The target was a YKOF-related family protein from Chloroflexota: MLEGIVLTALEAQAIKEKIEAIKRSCEIQEEPHVIIEGLNELLPLLTGEDLIEKRFITAQFSLYPLRQSSLSQTINLALDALEDFNLKTQPGSMSTVISGTQRAVWGGLQGAFSNAASQAEVVMVVTISNAC

The starting binder was a nanobody, numbered sequentially along its chain: QVQLQESGGGLVQAGGSLRLSCAASGRTFSLKIMGWFRQAPGKEREFVAAVNWRSGNTYYADSVKGRFTISRDNAKNTVFLQMNSLKPEDTAVYYCAGSESYIGPFRPENYDYWGKGTQVTVSS

Modelled complex:
Amino acid sequence: MLEGIVLTALEAQAIKEKIEAIKRSCEIQEEPHVIIEGLNELLPLLTGEDLIEKRFITAQFSLYPLRQSSLSQTINLALDALEDFNLKTQPGSMSTVISGTQRAVWGGLQGAFSNAASQAEVVMVVTISNAC
Amino acid sequence: QVQLQESGGGLVQAGGSLRLSCAASGRTFSLKIMGWFRQAPGKEREFVAAVNWRSGNTYYADSVKGRFTISRDNAKNTVFLQMNSLKPEDTAVYYCAGSESYIGPFRPENYDYWGKGTQVTVSS
Repeated sequence: MLEGIVLTALEAQAIKEKIEAIKRSCEIQEEPHVIIEGLNELLPLLTGEDLIEKRFITAQFSLYPLRQSSLSQTINLALDALEDFNLKTQPGSMSTVISGTQRAVWGGLQGAFSNAASQAEVVMVVTISNAC
Repeated sequence: QVQLQESGGGLVQAGGSLRLSCAASGRTFSLKIMGWFRQAPGKEREFVAAVNWRSGNTYYADSVKGRFTISRDNAKNTVFLQMNSLKPEDTAVYYCAGSESYIGPFRPENYDYWGKGTQVTVSS
């Protein structure tokens, strides 16, 4: 459920039907412009959000706590913050990859930085991609 | 919609131990972080320890690290604070707190639910 959006039963059904139509277009491998047109038609039903902000995006971030003898608590705080957001998270040894809507990814990065920064001076390096 | 109740406080001599308990009831499934704060007379409420409800990750104030251990009994919705090697400066009212967010676990203003507190007094 999208936070801050209240939908009538008719609006919810229309969104469901449009989503199902878009899924079918992807399953039969229609040309990308048909799928994009379907997504553009879904935007007015979701009110108030830019199409770019609704796209599924991926970010990779690395967190470097400065002047710390132990890194684990600071890194765990950042990873904890990500769980407030609807994200797929793949922690690695050198970086963490997160995927989700633009709102969720940026919110997660902000939360992660805020939690880590409460415990240490930190540097966060972020790479972002909007590939589908 | 969540109620928190502390127990286990009391009087103990320096060097001794106490175990605090915090029982959560109500809509406990919404809790993400559980923590302990303390307030000595004339001082602001300060962070002591916290535990991530899902992952089990724990966090401690520097002043208690190595002496205090926070733990959780998932089956009973109960959080414990084991306090060892107690010092007179640990004397305070200890509050259990719960948050529906993983963000800002060291700041009391980011916690949604609070117990009434339990007194811990450490004598010389």

All structures and effects on binding described here were computed predictions, not measurements.

The first variant carried Y59E in CDR2, which was predicted to make the binder stick to the target far less tightly. The tyrosine had rested against target residues Q73, N76 and L77 and hydrogen-bonded to D80, whereas the variant could not be placed reliably. Glutamate probably failed to replace the ring's broad surface, and it would bring a negative charge near D80.

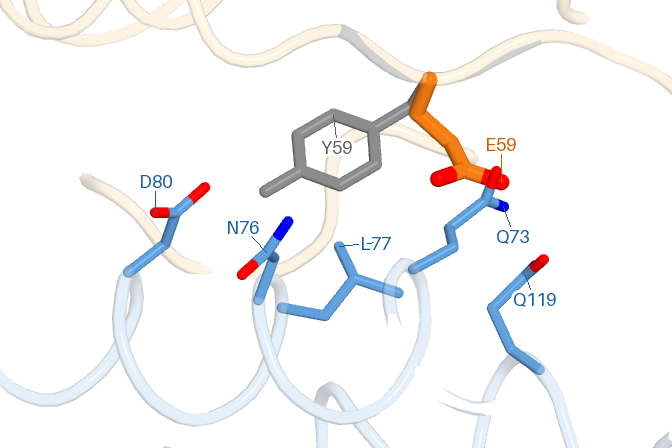
Y59E laid onto the starting pose, with the old side chain gray, the new one orange and target residues Q73, N76, L77, D80 and Q119 blue. The close-ups each come from a single predicted structure, whose polar contacts are dashed; the description keeps to bonds found in a majority of the models.

For I103A in CDR3, the binding prediction was a loss. Isoleucine had fitted against the target's A81, D84, F85 and G111, and with alanine no dependable arrangement emerged. A lone methyl group was probably too small to cover this largely nonpolar patch.

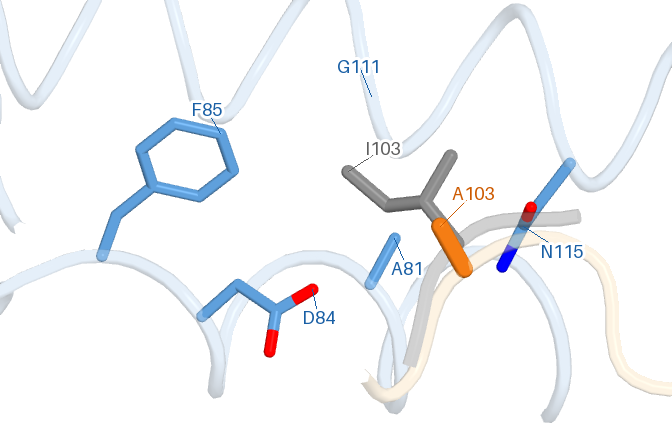
I103A with target residues A81, D84, F85, G111 and N115.

Following Y102F in CDR3, the modelled complex showed essentially unchanged binding. Both rings lay against the target's D80, E83 and D84, and the backbone hydrogen bonds to D84 and N115 persisted. The tyrosine hydroxyl therefore seemed dispensable, but the mutation was not carried forward.

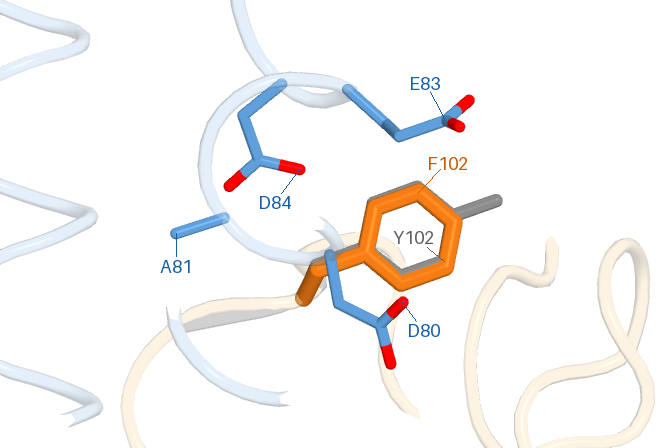
Y102F with target residues D80, A81, E83 and D84.

With F106Y in CDR3, the nanobody was predicted to bind far less tightly. Phenylalanine had touched the target's L77, S118 and Q119, and adding a hydroxyl left the binder's placement uncertain. The site may lack either the room or the hydrogen-bond partner that a buried hydroxyl needs.

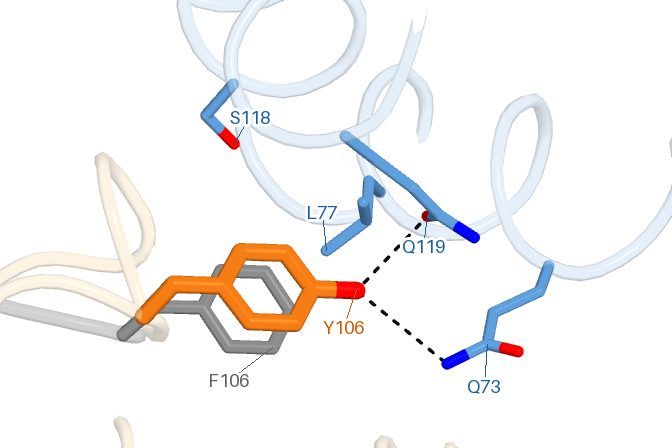
F106Y with target residues Q73, L77, S118 and Q119.

Together, Y102V, G104S and F106Y in CDR3 made the computed grip on the target much looser. Besides replacing two contacting rings, they altered a glycine whose backbone had hydrogen-bonded to the target's N115, and no trustworthy complex resulted. Because F106Y alone had caused a large loss, little could be learned about the other two mutations.

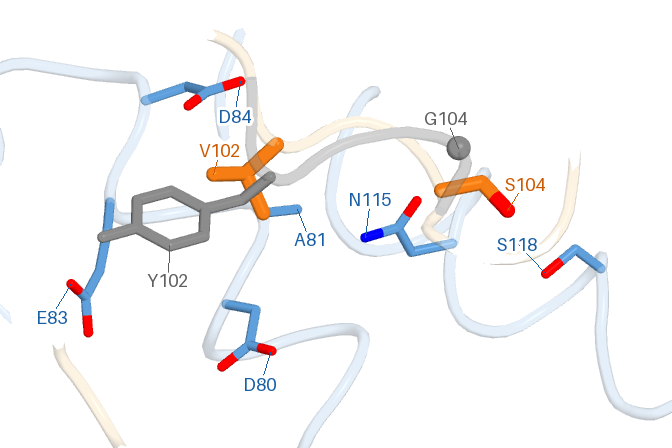
Y102V and G104S laid onto the starting pose, with target residues D80, A81, E83, D84, N115 and S118.

The binding prediction for N52E and N57Q in CDR2, combined with I103F in CDR3, was a large loss. Both asparagines had hydrogen-bonded to the target's D80, and the isoleucine had covered the patch around A81 and F85. The new contacts could not be established. Repulsion from D80, an overlong glutamine or crowding by phenylalanine could each have contributed.

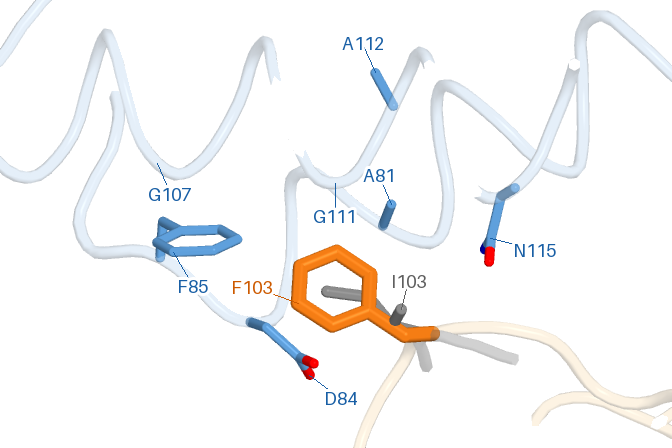
I103F laid onto the starting pose, with target residues including A81, D84, F85 and G111.

Following Y59S, the complex showed severely impaired binding in the prediction and had no well-defined geometry. Serine retained a hydroxyl but was probably too short to reach the target's D80 or cover Q73, N76 and L77 as tyrosine had. Since serine is neutral, the result suggested that losing the ring was costly even without an added charge.

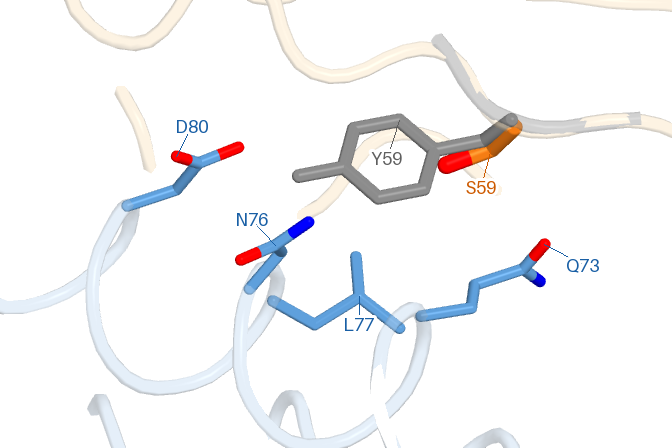
Y59S laid onto the starting pose, with target residues Q73, N76, L77 and D80.

With N52Y and R54E in CDR2, the binder was expected to hold the target less tightly. Its N52 had hydrogen-bonded to the target's D80, and its R54 had formed a salt bridge with E83. The variant's position was unresolved. A bulky ring beside D80 or a like charge beside E83 might have been responsible, but neither was tested alone.

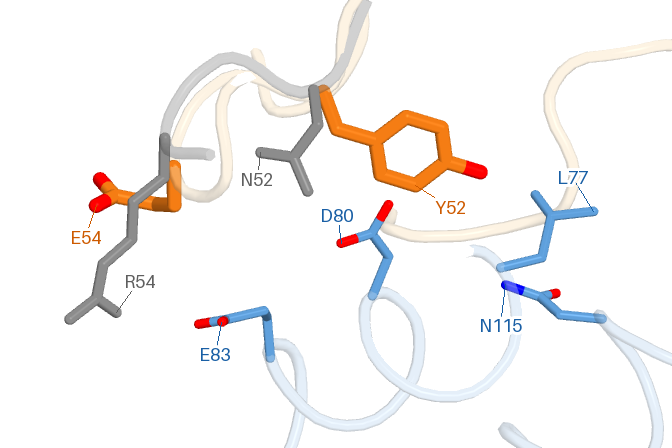
N52Y and R54E with target residues L77, D80, E83 and N115.

Pairing Y59R in CDR2 with S101G in CDR3 was predicted to make the binder stick far less tightly. The pair removed both the tyrosine ring and a serine hydroxyl that had hydrogen-bonded to the target's D84. No reliable binding mode was found, and this variant could not separate the two effects.

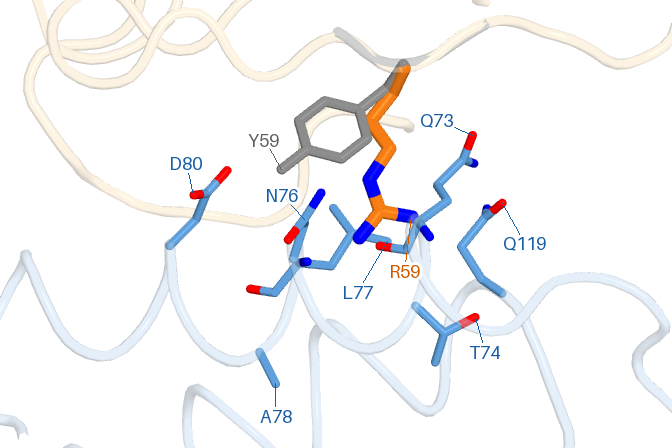
Y59R from the double mutant laid onto the starting pose, with target residues including Q73, N76, L77 and D80.

For Y59R alone, the computed result was a large loss of binding, again without a settled placement. Thus S101G was not needed to explain the preceding loss. Arginine could in principle pair with the target's D80, but charge apparently did not substitute for tyrosine's fit against Q73, N76 and L77.

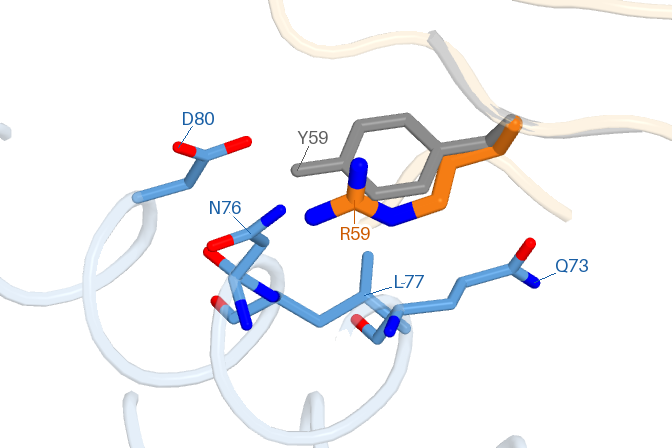
Y59R laid onto the starting pose, with target residues Q73, N76, L77 and D80.

Following Y102R, the modelled complex showed improved binding. Arginine preserved the packing against the target's D80, E83 and D84 and the backbone hydrogen bonds to D84 and N115. It added salt bridges to E83 and D84 and a hydrogen bond to the E83 backbone, so a long, positive side chain seemed to suit this acidic stretch of helix.

Nearby contacts shifted. The binder's K32 and R54 lost their salt bridges to D84 and E83, respectively, and its I103 no longer touched D84, while its N52 gained a hydrogen bond to E83 and its S55 one to D80. This variant replaced the starting nanobody as the best design so far.

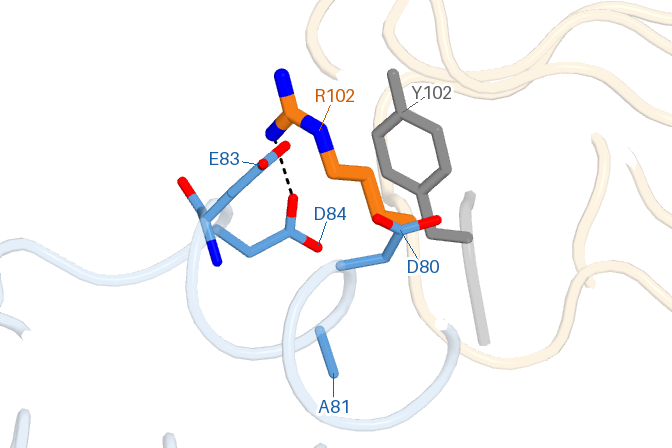
Y102R with target residues D80, A81, E83 and D84.

With F29S in CDR1 and N52M and T58V in CDR2 added, the nanobody was predicted to bind more tightly. Methionine still lay against the target's D80 but gave up asparagine's hydrogen bonds to D80 and E83. Binder positions 29 and 58 made no persistent target contact before or after. The contacts did not explain the gain, and no single mutation could be credited. All three joined Y102R in the best design so far.

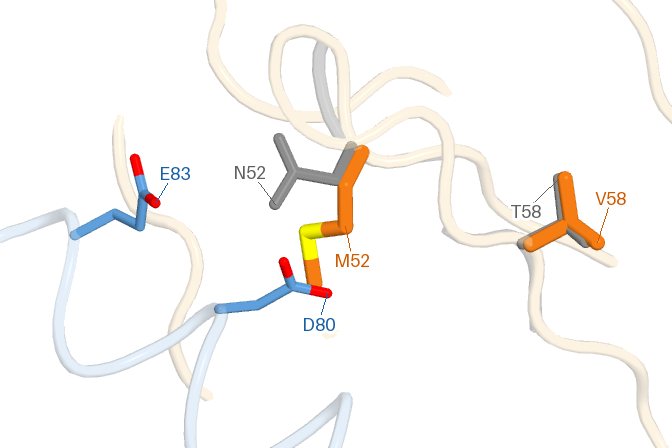
N52M and T58V with target residues D80 and E83.

On this background, N57L in CDR2 made the binder stick far less tightly in the prediction. Asparagine had leaned on the target's N76 and hydrogen-bonded to D80, whereas the leucine variant could not be positioned with confidence. Leucine is similar in size but has no side-chain hydrogen-bond donor, which pointed to a need for the polar amide.

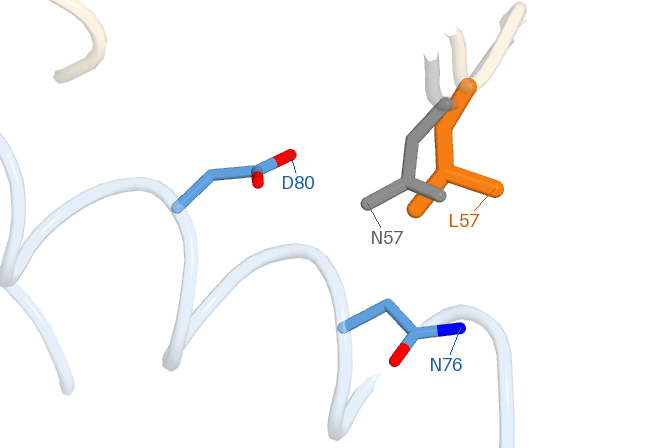
N57L with target residues N76 and D80.

The binding prediction for S30I in CDR1 was no appreciable change. Neither side chain engaged the target consistently, which probably explained why a nonpolar residue could replace a polar one. The mutation was not retained.

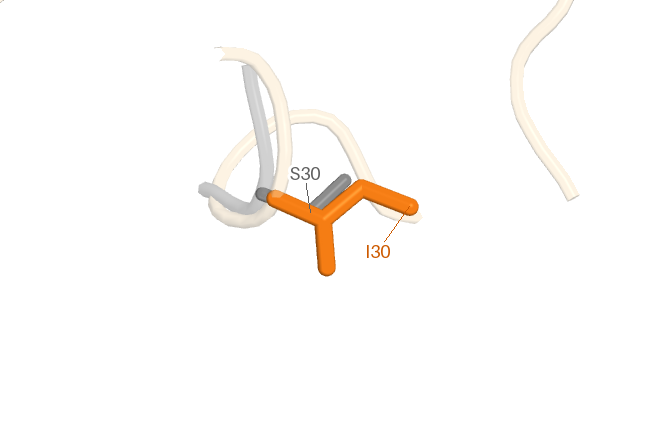
S30I, with no target residue near enough to be drawn.

Following I33V in CDR1 and S99K in CDR3, the computed complex showed improved binding. Neither position made a lasting target contact in either form, so direct contacts offered no explanation. A change in loop support or extra positive charge toward an acidic site was conceivable, but the mutations were not tested separately. Both were carried into the best design so far.

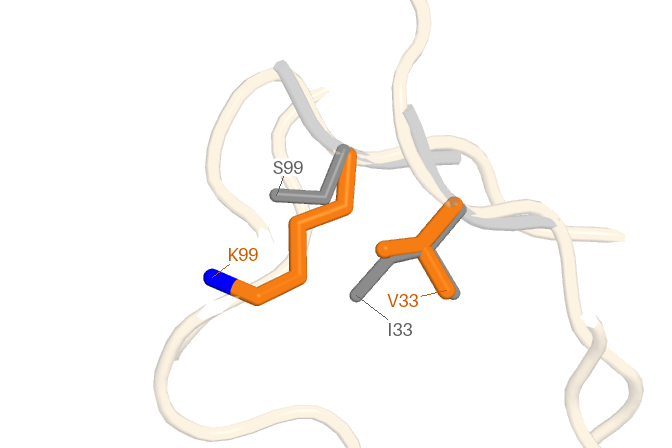
I33V and S99K, with no target residue near enough to be drawn.

With I103A introduced into this updated design, the binder was expected to hold the target far less tightly. Isoleucine had nestled against the target's A81, F85 and G111, while alanine only grazed D84 and N115. The binder's P105 gained a contact with L77, evidently too little to compensate. As in the starting nanobody, position 103 seemed to need nonpolar bulk.

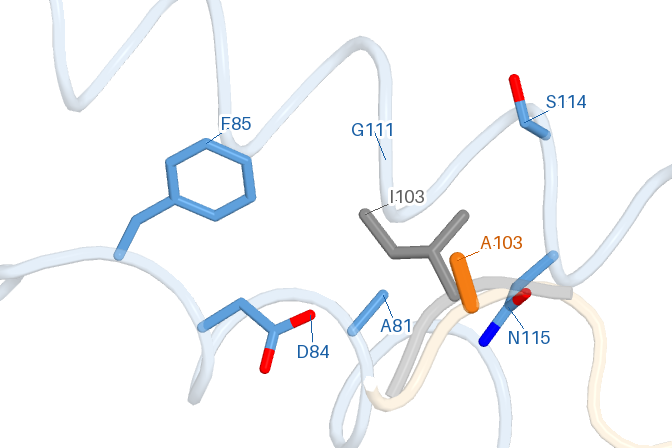
I103A with target residues A81, D84, F85, G111, S114 and N115.

Placing Y59R in the best design so far was predicted to loosen binding greatly. Here tyrosine had contacted the target's Q73 and L77 and hydrogen-bonded to D80 and the L77 backbone. Arginine kept only the packing against L77, and the binder's F106 lost touch with Q119. This supported the inference that tyrosine supplied a shape and hydrogen-bond geometry that a flexible cation could not.

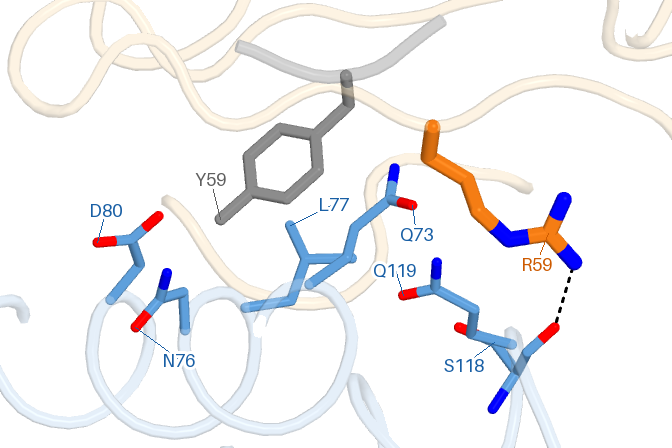
Y59R with target residues Q73, N76, L77, D80, S118 and Q119.

For S101G, R102F and I103K together in CDR3, the binding prediction was a large loss, and no credible arrangement remained. The mutations removed serine's hydrogen bond to the target's D84 and arginine's salt bridges to E83 and D84, and put a charge where isoleucine had met A81, F85 and G111. Any of these could have contributed, and none was kept.

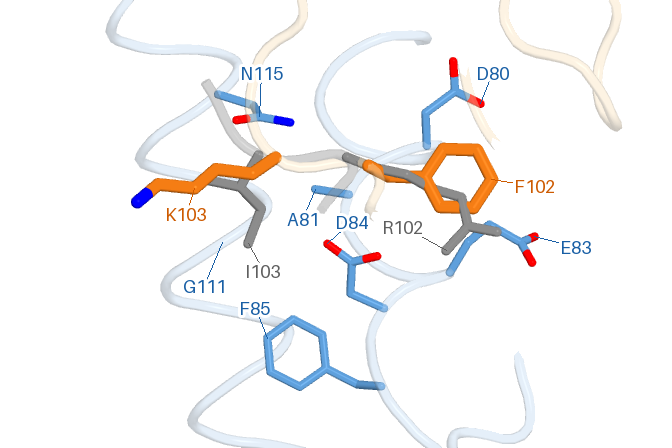
R102F and I103K with target residues D80, A81, E83, D84, F85, G111 and N115.

The best design overall carried F29S, I33V, N52M, T58V, S99K and Y102R. It had a confidently modelled interface and was predicted to bind far better than the starting nanobody.

Its sequence was: QVQLQESGGGLVQAGGSLRLSCAASGRTSSLKVMGWFRQAPGKEREFVAAVMWRSGNVYYADSVKGRFTISRDNAKNTVFLQMNSLKPEDTAVYYCAGKESRIGPFRPENYDYWGKGTQVTVSS

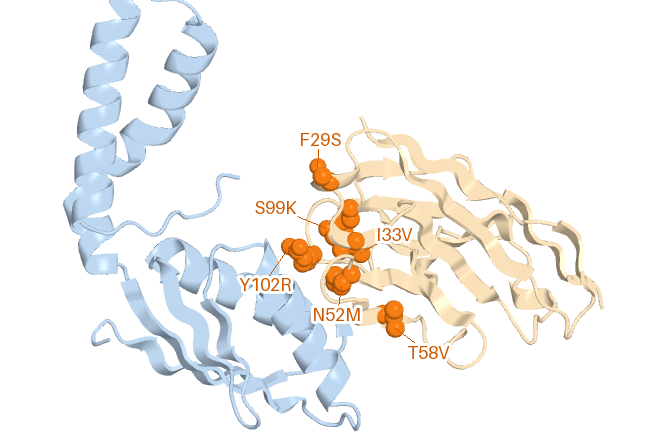
The whole final complex, with the target pale blue, the binder pale orange and side chains that differ from the start as orange spheres.

The predictions favored a binder that met the target's acidic D80, E83 and D84 with hydrogen-bond donors and well-placed positive charge while covering the nonpolar surface alongside. In CDR2, this meant tyrosine at 59 against Q73, L77 and D80, and asparagine at 57 bonding to D80, accompanied by S55 and M52. In CDR3, it meant arginine at 102 for E83 and D84, isoleucine at 103 for A81, F85 and G111, and phenylalanine at 106 for L77 and Q119. The binder's S101 and the backbone of G104 added hydrogen bonds to D84 and N115, although neither position was varied alone.

The predictions disfavored replacing the binder's Y59 with a small or charged residue, making N57 nonpolar, shrinking I103 or adding a hydroxyl to F106. Every variant that introduced glutamate near the acidic site also fared worse, although charge was never isolated as the cause. Positive charge was favored only where it fitted: replacing tyrosine with arginine improved predicted binding at position 102 and greatly weakened it at position 59.